# Designing a nanobody against an Aeromonas DUF4878 protein

How does a binder grip a surface where acidic side chains lie beside greasy ones? Covering hydrocarbon is favorable, but burying a carboxylate is costly unless something replaces its water. This site on the DUF4878 domain-containing protein of Aeromonas cavernicola poses that problem across its strands and loops.

Target: MIRGVVYFFVSSFFSSLSIASSCPAADFNSFIKIYSKDIGIQERFIMDTVEYTYLVEGELDIEEKKEEKNRAVISFPIVKTASLNDSAIISVHHDELELEIKGADDGYLMKFLFIAKNKCWYLYAIRDLSM

Starting nanobody: QVQLQESGGGLVQAGGSLRLSCAKSGRTSSPSIVGWFRQAPGKEREFVAAISRGGSRTNYADSVKGRFTILRDKGMNTAYLQMNSLEPEDTAVYYCAAKRITEGGGISWQFWGQGTQVTVSS

A model of the two together, with the target as the first chain:
Amino acid sequence: MIRGVVYFFVSSFFSSLSIASSCPAADFNSFIKIYSKDIGIQERFIMDTVEYTYLVEGELDIEEKKEEKNRAVISFPIVKTASLNDSAIISVHHDELELEIKGADDGYLMKFLFIAKNKCWYLYAIRDLSM
Amino acid sequence: QVQLQESGGGLVQAGGSLRLSCAKSGRTSSPSIVGWFRQAPGKEREFVAAISRGGSRTNYADSVKGRFTILRDKGMNTAYLQMNSLEPEDTAVYYCAAKRITEGGGISWQFWGQGTQVTVSS
Repeated sequence: MIRGVVYFFVSSFFSSLSIASSCPAADFNSFIKIYSKDIGIQERFIMDTVEYTYLVEGELDIEEKKEEKNRAVISFPIVKTASLNDSAIISVHHDELELEIKGADDGYLMKFLFIAKNKCWYLYAIRDLSM
Repeated sequence: QVQLQESGGGLVQAGGSLRLSCAKSGRTSSPSIVGWFRQAPGKEREFVAAISRGGSRTNYADSVKGRFTILRDKGMNTAYLQMNSLEPEDTAVYYCAAKRITEGGGISWQFWGQGTQVTVSS
């Protein structure tokens, strides 16, 4: 009885903390820190279809082009932390559920957009706005 | 084939303004994007600003946002960098650069000017 009560309180308290095992973090900022560095997390927390936006030559100016890609054809890692240098500027926009990465020494600009689902966040769009 | 020439550099006091010009020459199709880079002594070259051929898109380094404005004239042969509220940290050689957007992205800048010196004194 006494051991059972101790396990229950300890389990409840640490079970609340370990609920993060289905979602790796309790808030978006912490989630992005993990997501950015973990290929397995990137593979798990992605929608079946992802919208890709990129820039192309248009007749008068450059234009956005959008494509939908099935997750099965997406190459991981999507966020390539090994190719980021220390000068990259990483911004997390909590209200938009957006990860933004800007290069300091080039015109690199990538945005990764997430939706809230199953008490976690899933990637649904990638926007390559590099200039 | 495409040649870029910067002008308008010089010495200016802190808080002052300066306008750089980048003249493009060559007979092939215009590059999709013109940009400015800068390099201070002993530092890596850094991105400053970029503008699309039609002017509908611009991008700025956070360190210059709100102080610098990149512009193109209607002939698309000249781009400008209007630099306001200059600080000593803006002291550098400024380079004009240009590129074409290729399918699949790519951030390599293909054409470069020789640079113009900007010096901001306190």

All structures and binding effects here are computed, not measured, and may be mistaken. Numbering is sequential along each chain, not by an antibody scheme. Residues belong to the nanobody unless marked as the target's. Each design modifies the best design so far and is compared with it.

## 1. Position 101

Q: What does p.Ile101Tyr do in CDR3?

A: Computed binding goes down sharply, so the change is dropped. Ile101 rests against target Leu55 and Val56, whereas the tyrosine design has no reliable placement. A bulky, polar-tipped ring may fit this greasy patch poorly.

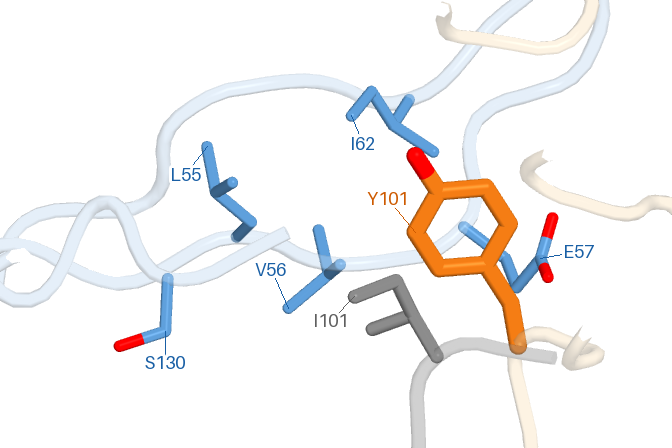
Overlaid on the earlier pose, p.Ile101Tyr appears near target Leu55 and Val56, with the old side chain gray, the new orange and the target blue. In every panel, a dashed line is a polar contact in that particular model; the text counts only contacts that most of the models share.

## 2. Position 57

Q: How does p.Arg57Ile fare in CDR2?

A: It is inferior by the score and is discarded. Arg57 lies against target Leu55, Ile62 and Met131 and forms a salt bridge with target Glu64. Isoleucine keeps only the target's Ile62 and Met131. Lys99 and Ile101 gain contacts elsewhere, but these apparently cannot repay the lost reach.

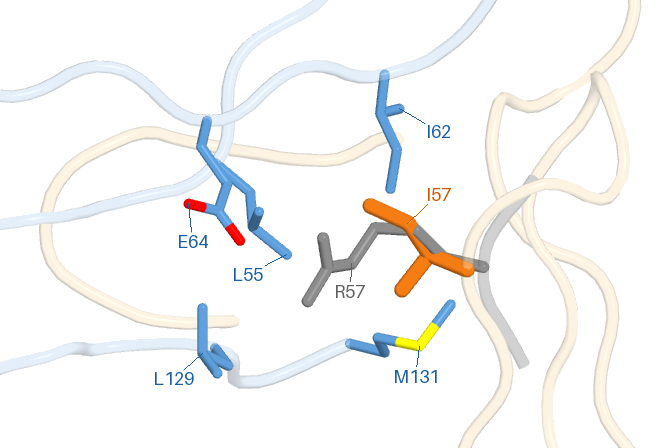
Here p.Arg57Ile is shown with target Leu55, Ile62, Glu64 and Met131.

## 3. Position 50

Q: What follows from p.Ala50Phe in CDR2?

A: The design is far less likely to bind, by the model, and alanine stays. Its methyl group meets target Met131. With phenylalanine the complex becomes uncertain, perhaps for lack of room.

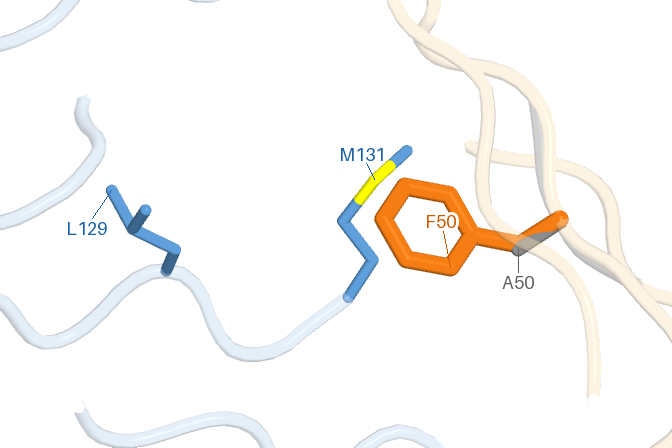
The earlier pose carries p.Ala50Phe beside target Leu129 and Met131.

## 4. Position 50

Q: And p.Ala50Ser?

A: This is expected to hurt greatly and is not kept. Serine is barely larger, yet no dependable pose emerges. Size alone seems insufficient as an explanation: a hydroxyl may be poorly accommodated against target Met131.

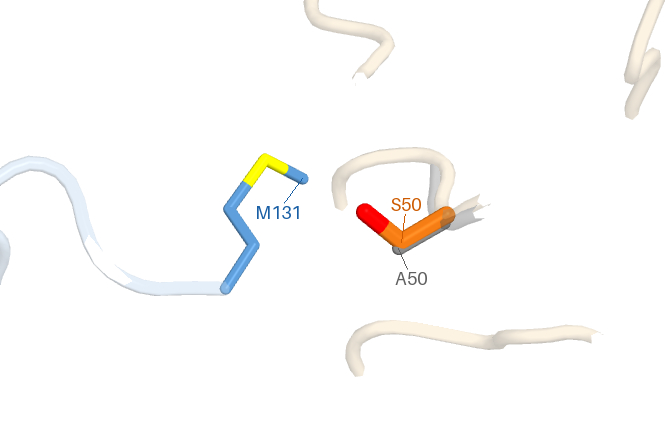
Target Met131 is drawn with p.Ala50Ser, overlaid on the earlier pose.

## 5. Position 50

Q: What about p.Ala50Arg?

A: Computed binding again goes down steeply, and the model cannot settle on a complex. Arginine brings both bulk and charge to target Met131. The three substitutions together suggest a spot for something small and nonpolar, and Ala50 remains.

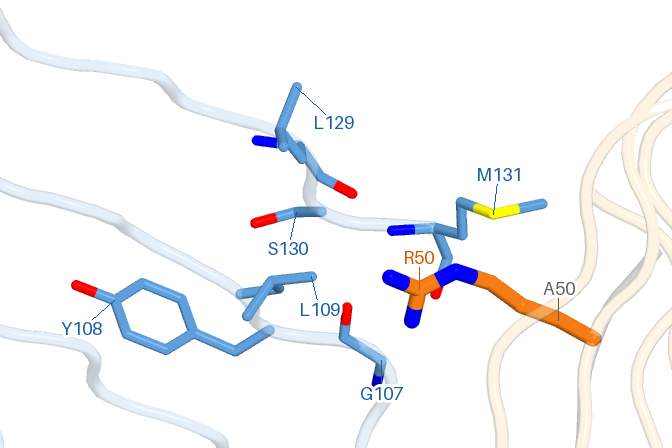
On the earlier pose, p.Ala50Arg appears near target Leu109, Leu129 and Met131.

## 6. Position 100

Q: What is the effect of p.Arg100Gln in CDR3?

A: By the score it is far inferior, so arginine stays. Arg100 only grazes target Glu57, which hardly explains why the glutamine design lacks a credible pose. Its charge might matter near this acidic surface.

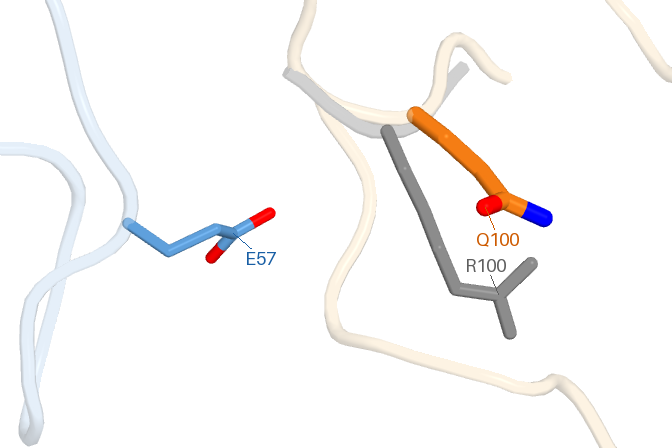
Target Glu57 accompanies p.Arg100Gln, placed on the earlier pose.

## 7. Positions 33 and 54

Q: How do p.Ile33Thr in CDR1 and p.Gly54Lys in CDR2 work together?

A: The pair is expected to hurt badly and is set aside. Ile33 covers target Met131, and the Gly54 backbone hydrogen-bonds to target Asp61. Afterward, no placement is trustworthy. Added polarity at 33 or a strained loop at 54 could be responsible.

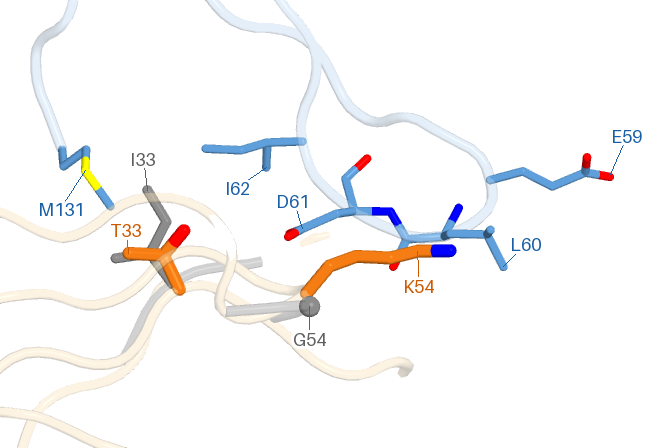
Superimposed on the earlier pose, p.Ile33Thr and p.Gly54Lys appear with target Asp61 and Met131.

## 8. Positions 54 and 56

Q: What happens with p.Gly54Asp and p.Ser56Glu in CDR2?

A: By the model, binding becomes much less likely, and neither is retained. Both original residues hydrogen-bond to target Asp61 through the backbone, and Ser56 adds its hydroxyl. The variant's pose is unresolved. New carboxylates would plausibly repel that aspartate.

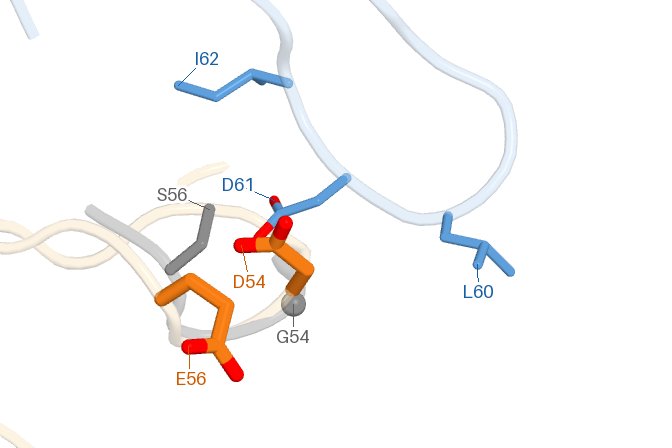
The earlier pose shows p.Gly54Asp and p.Ser56Glu around target Asp61.

## 9. Positions 53 and 56

Q: Where do p.Arg53Lys and p.Ser56Val in CDR2 lead?

A: Computed binding is about level, so the starting design stands. Lysine preserves arginine's salt bridge to target Glu57 and its hydrogen bonds to target Gly58 and Asp61. Valine trades serine's side-chain bond to target Asp61 for packing but keeps the backbone bond. Serine's hydroxyl thus seems dispensable in this pairing.

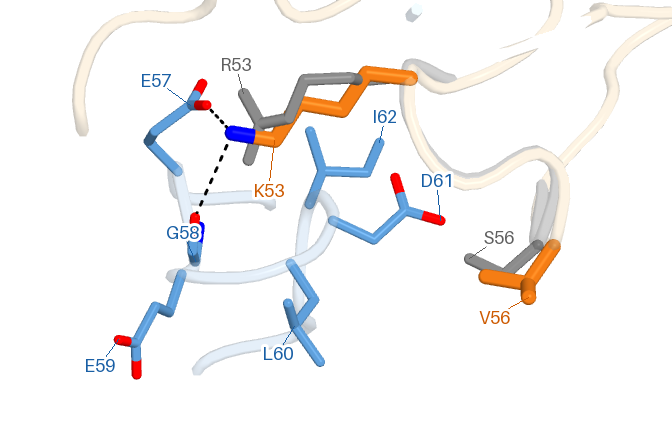
Target Glu57, Gly58 and Asp61 are drawn with p.Arg53Lys and p.Ser56Val.

## 10. Position 57

Q: What does p.Arg57Tyr do?

A: Computed binding goes up, making this the best design so far. Like arginine, tyrosine touches target Leu55, Ile62 and Met131. It also lies against target Glu64, with a hydrogen bond replacing the salt bridge. A greasy ring with a polar tip seems suited to this mixed surface, and a positive charge appears unnecessary.

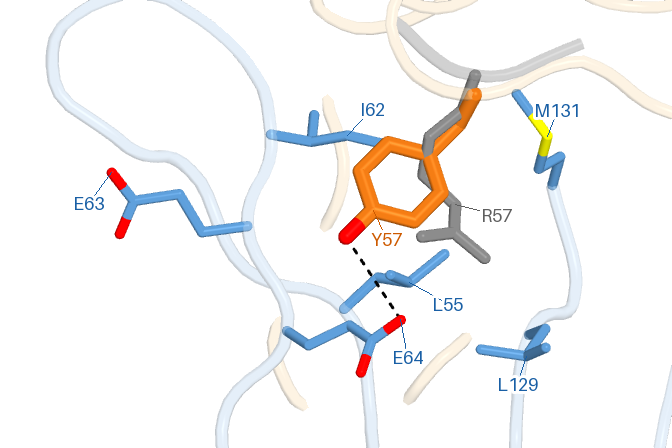
This view shows p.Arg57Tyr among target Leu55, Ile62, Glu64 and Met131.

## 11. Position 57

Q: How does p.Tyr57Ser compare?

A: It is greatly inferior by the score, so Tyr57 stays. Of tyrosine's partners, serine retains only target Met131, and Ile33 also loses touch with target Ile62. A hydroxyl apparently achieves little without the ring's reach and surface.

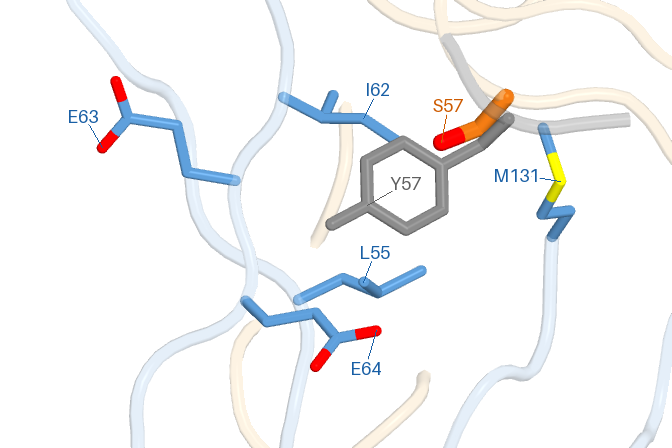
Target Leu55, Ile62, Glu64 and Met131 frame p.Tyr57Ser.

## 12. Position 59

Q: What comes of p.Asn59Asp in CDR2?

A: The model finds it much less likely to bind, and it is dropped. Asn59 brushes target Lys102, Gly107, Leu109 and Met131, while aspartate yields no convincing complex. Burying a charge may be costly despite the nearby lysine, though such light contacts leave the cause unclear.

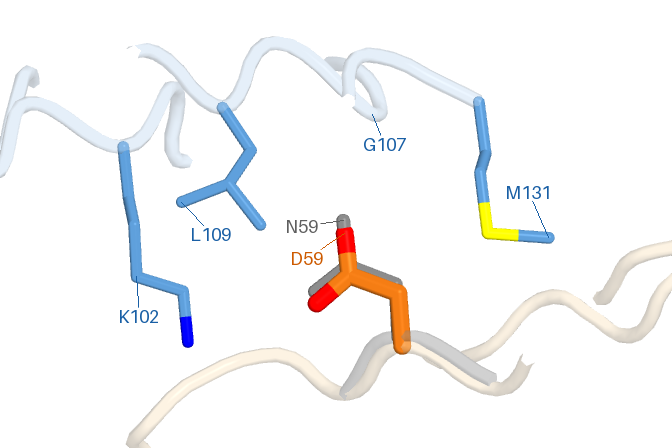
Set on the earlier pose, p.Asn59Asp appears with target Lys102, Gly107, Leu109 and Met131.

## 13. Positions 33 and 59

Q: What about p.Ile33Asp with p.Asn59Leu?

A: Together they are expected to hurt severely, and both are discarded. Ile33 now lies against target Ile62 and Met131, an unpromising place for a carboxylate, while leucine removes the lightly contacting amide at 59. The pose becomes unreliable, and the two effects cannot be separated.

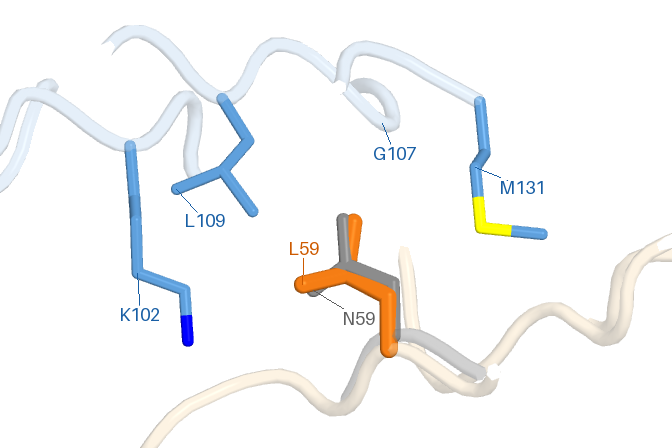
The p.Asn59Leu change is overlaid on the earlier pose near target Lys102, Leu109 and Met131.

## 14. Positions 56 and 57

Q: How do p.Ser56Tyr and p.Tyr57Arg fare?

A: Computed binding goes far down, and neither is kept. Ser56 bonds to target Asp61 and Tyr57 to target Glu64, but the variant has no clear docking. Since the starting design docks with Arg57, suspicion falls on the bulky Tyr56, although it is not tested alone.

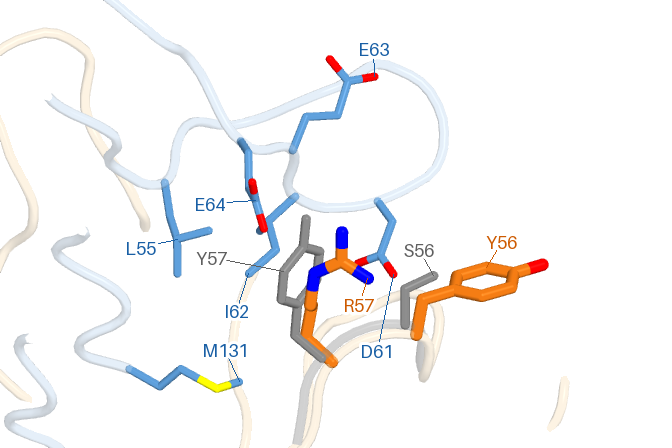
Target Asp61, Ile62 and Glu64 appear with p.Ser56Tyr and p.Tyr57Arg on the earlier pose.

## 15. Position 101

Q: What does p.Ile101Leu bring?

A: It is neither clearly superior nor inferior by the score, so Ile101 remains. Leucine keeps target Leu55, Val56 and Ile62, giving up only target Glu57. Given the tyrosine result, this patch seems to prefer a medium-sized aliphatic side chain.

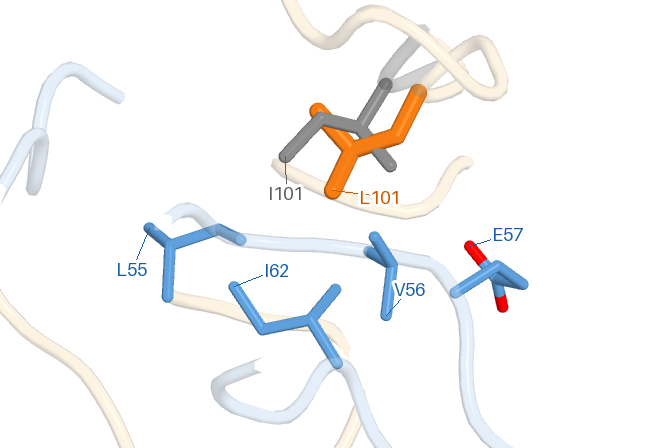
Here p.Ile101Leu sits beside target Leu55, Val56, Glu57 and Ile62.

## 16. Positions 32 and 57

Q: What results from p.Ser32Thr in CDR1 with p.Tyr57Val?

A: The design is far less likely to bind, by the model, and is abandoned. Ser32 hydrogen-bonds to target Glu57, and Tyr57 spans target Leu55 to Glu64. No firm pose survives. Valine's short reach fits the pattern at 57, but threonine may contribute.

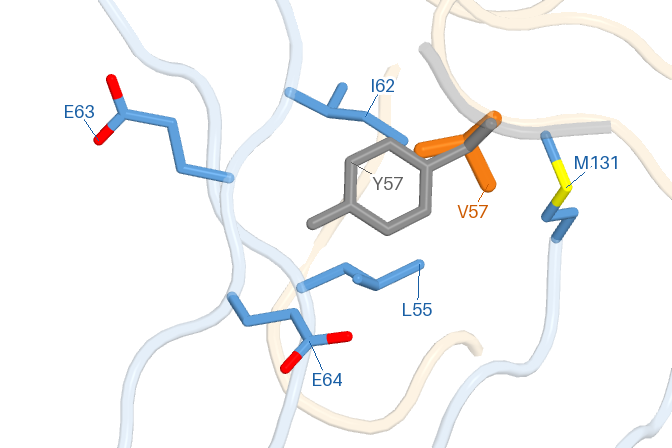
The p.Tyr57Val change is shown with target Leu55, Ile62, Glu64 and Met131.

## 17. Positions 102 and 109

Q: How do p.Thr102Glu and p.Trp109Tyr in CDR3 perform?

A: They are expected to help, and both are carried forward. Tyr109 keeps tryptophan's contact with target Met131 and adds a hydrogen bond to its backbone. Thr102 skims target Leu55, whereas Glu102 has no lasting partner. A like-charge encounter between Lys65 and target Lys102 also disappears. The new bond is a plausible cause, but neither change is isolated.

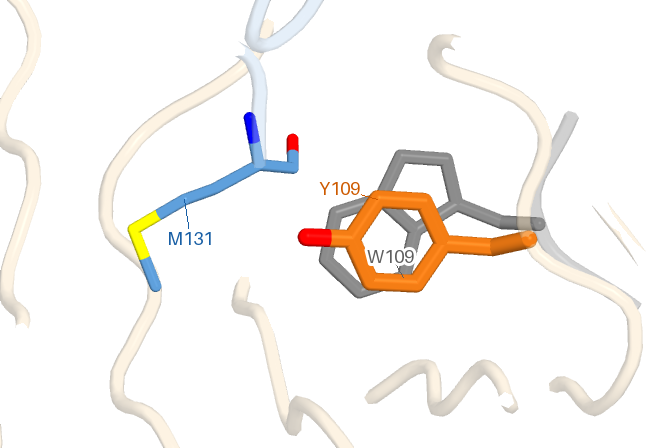
Target Met131 is drawn beside p.Trp109Tyr.

## What this target wants

The best design overall combines p.Arg57Tyr, p.Thr102Glu and p.Trp109Tyr. It is far superior to the start by the score, with moderate confidence in its predicted interface.

Final nanobody: QVQLQESGGGLVQAGGSLRLSCAKSGRTSSPSIVGWFRQAPGKEREFVAAISRGGSYTNYADSVKGRFTILRDKGMNTAYLQMNSLEPEDTAVYYCAAKRIEEGGGISYQFWGQGTQVTVSS

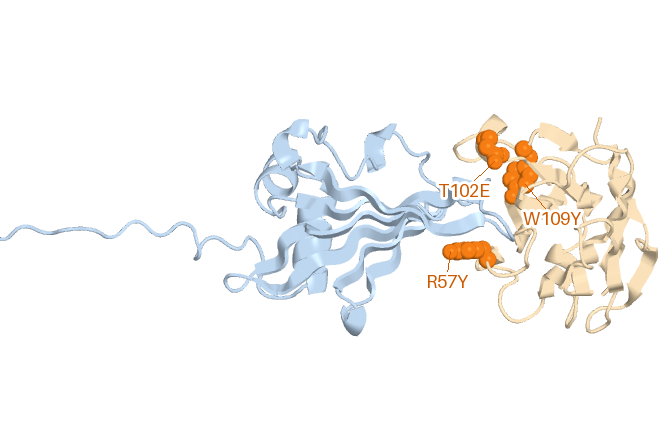
The final complex shows the target in pale blue, the nanobody in pale orange and the changed side chains as orange spheres.

The predictions favor a largely nonpolar cover over target Leu55, Val56, Ile62 and Met131. That means tyrosine at 57, long enough to reach target Glu64, small alanine at 50, and isoleucine or leucine at 101. Ile33 and Tyr109 also contact target Met131, though their support comes from paired changes.

For the target's acids, they favor hydrogen-bond donors and positive charge: the loop from 52 to 56 around target Asp61, and Ser32 with a basic residue at 53 facing target Glu57. Framework Phe47, Tyr60 and Asp62 hold the target's stretch from Lys102 to Gly107, but remain untested.

The predictions argue against shorter side chains at 57, bulk or polarity at 50, tyrosine at 101 and, less certainly, acids near target Asp61. They also favor keeping Asn59 and Arg100, whose contacts look slight but whose tested replacements bring large predicted losses.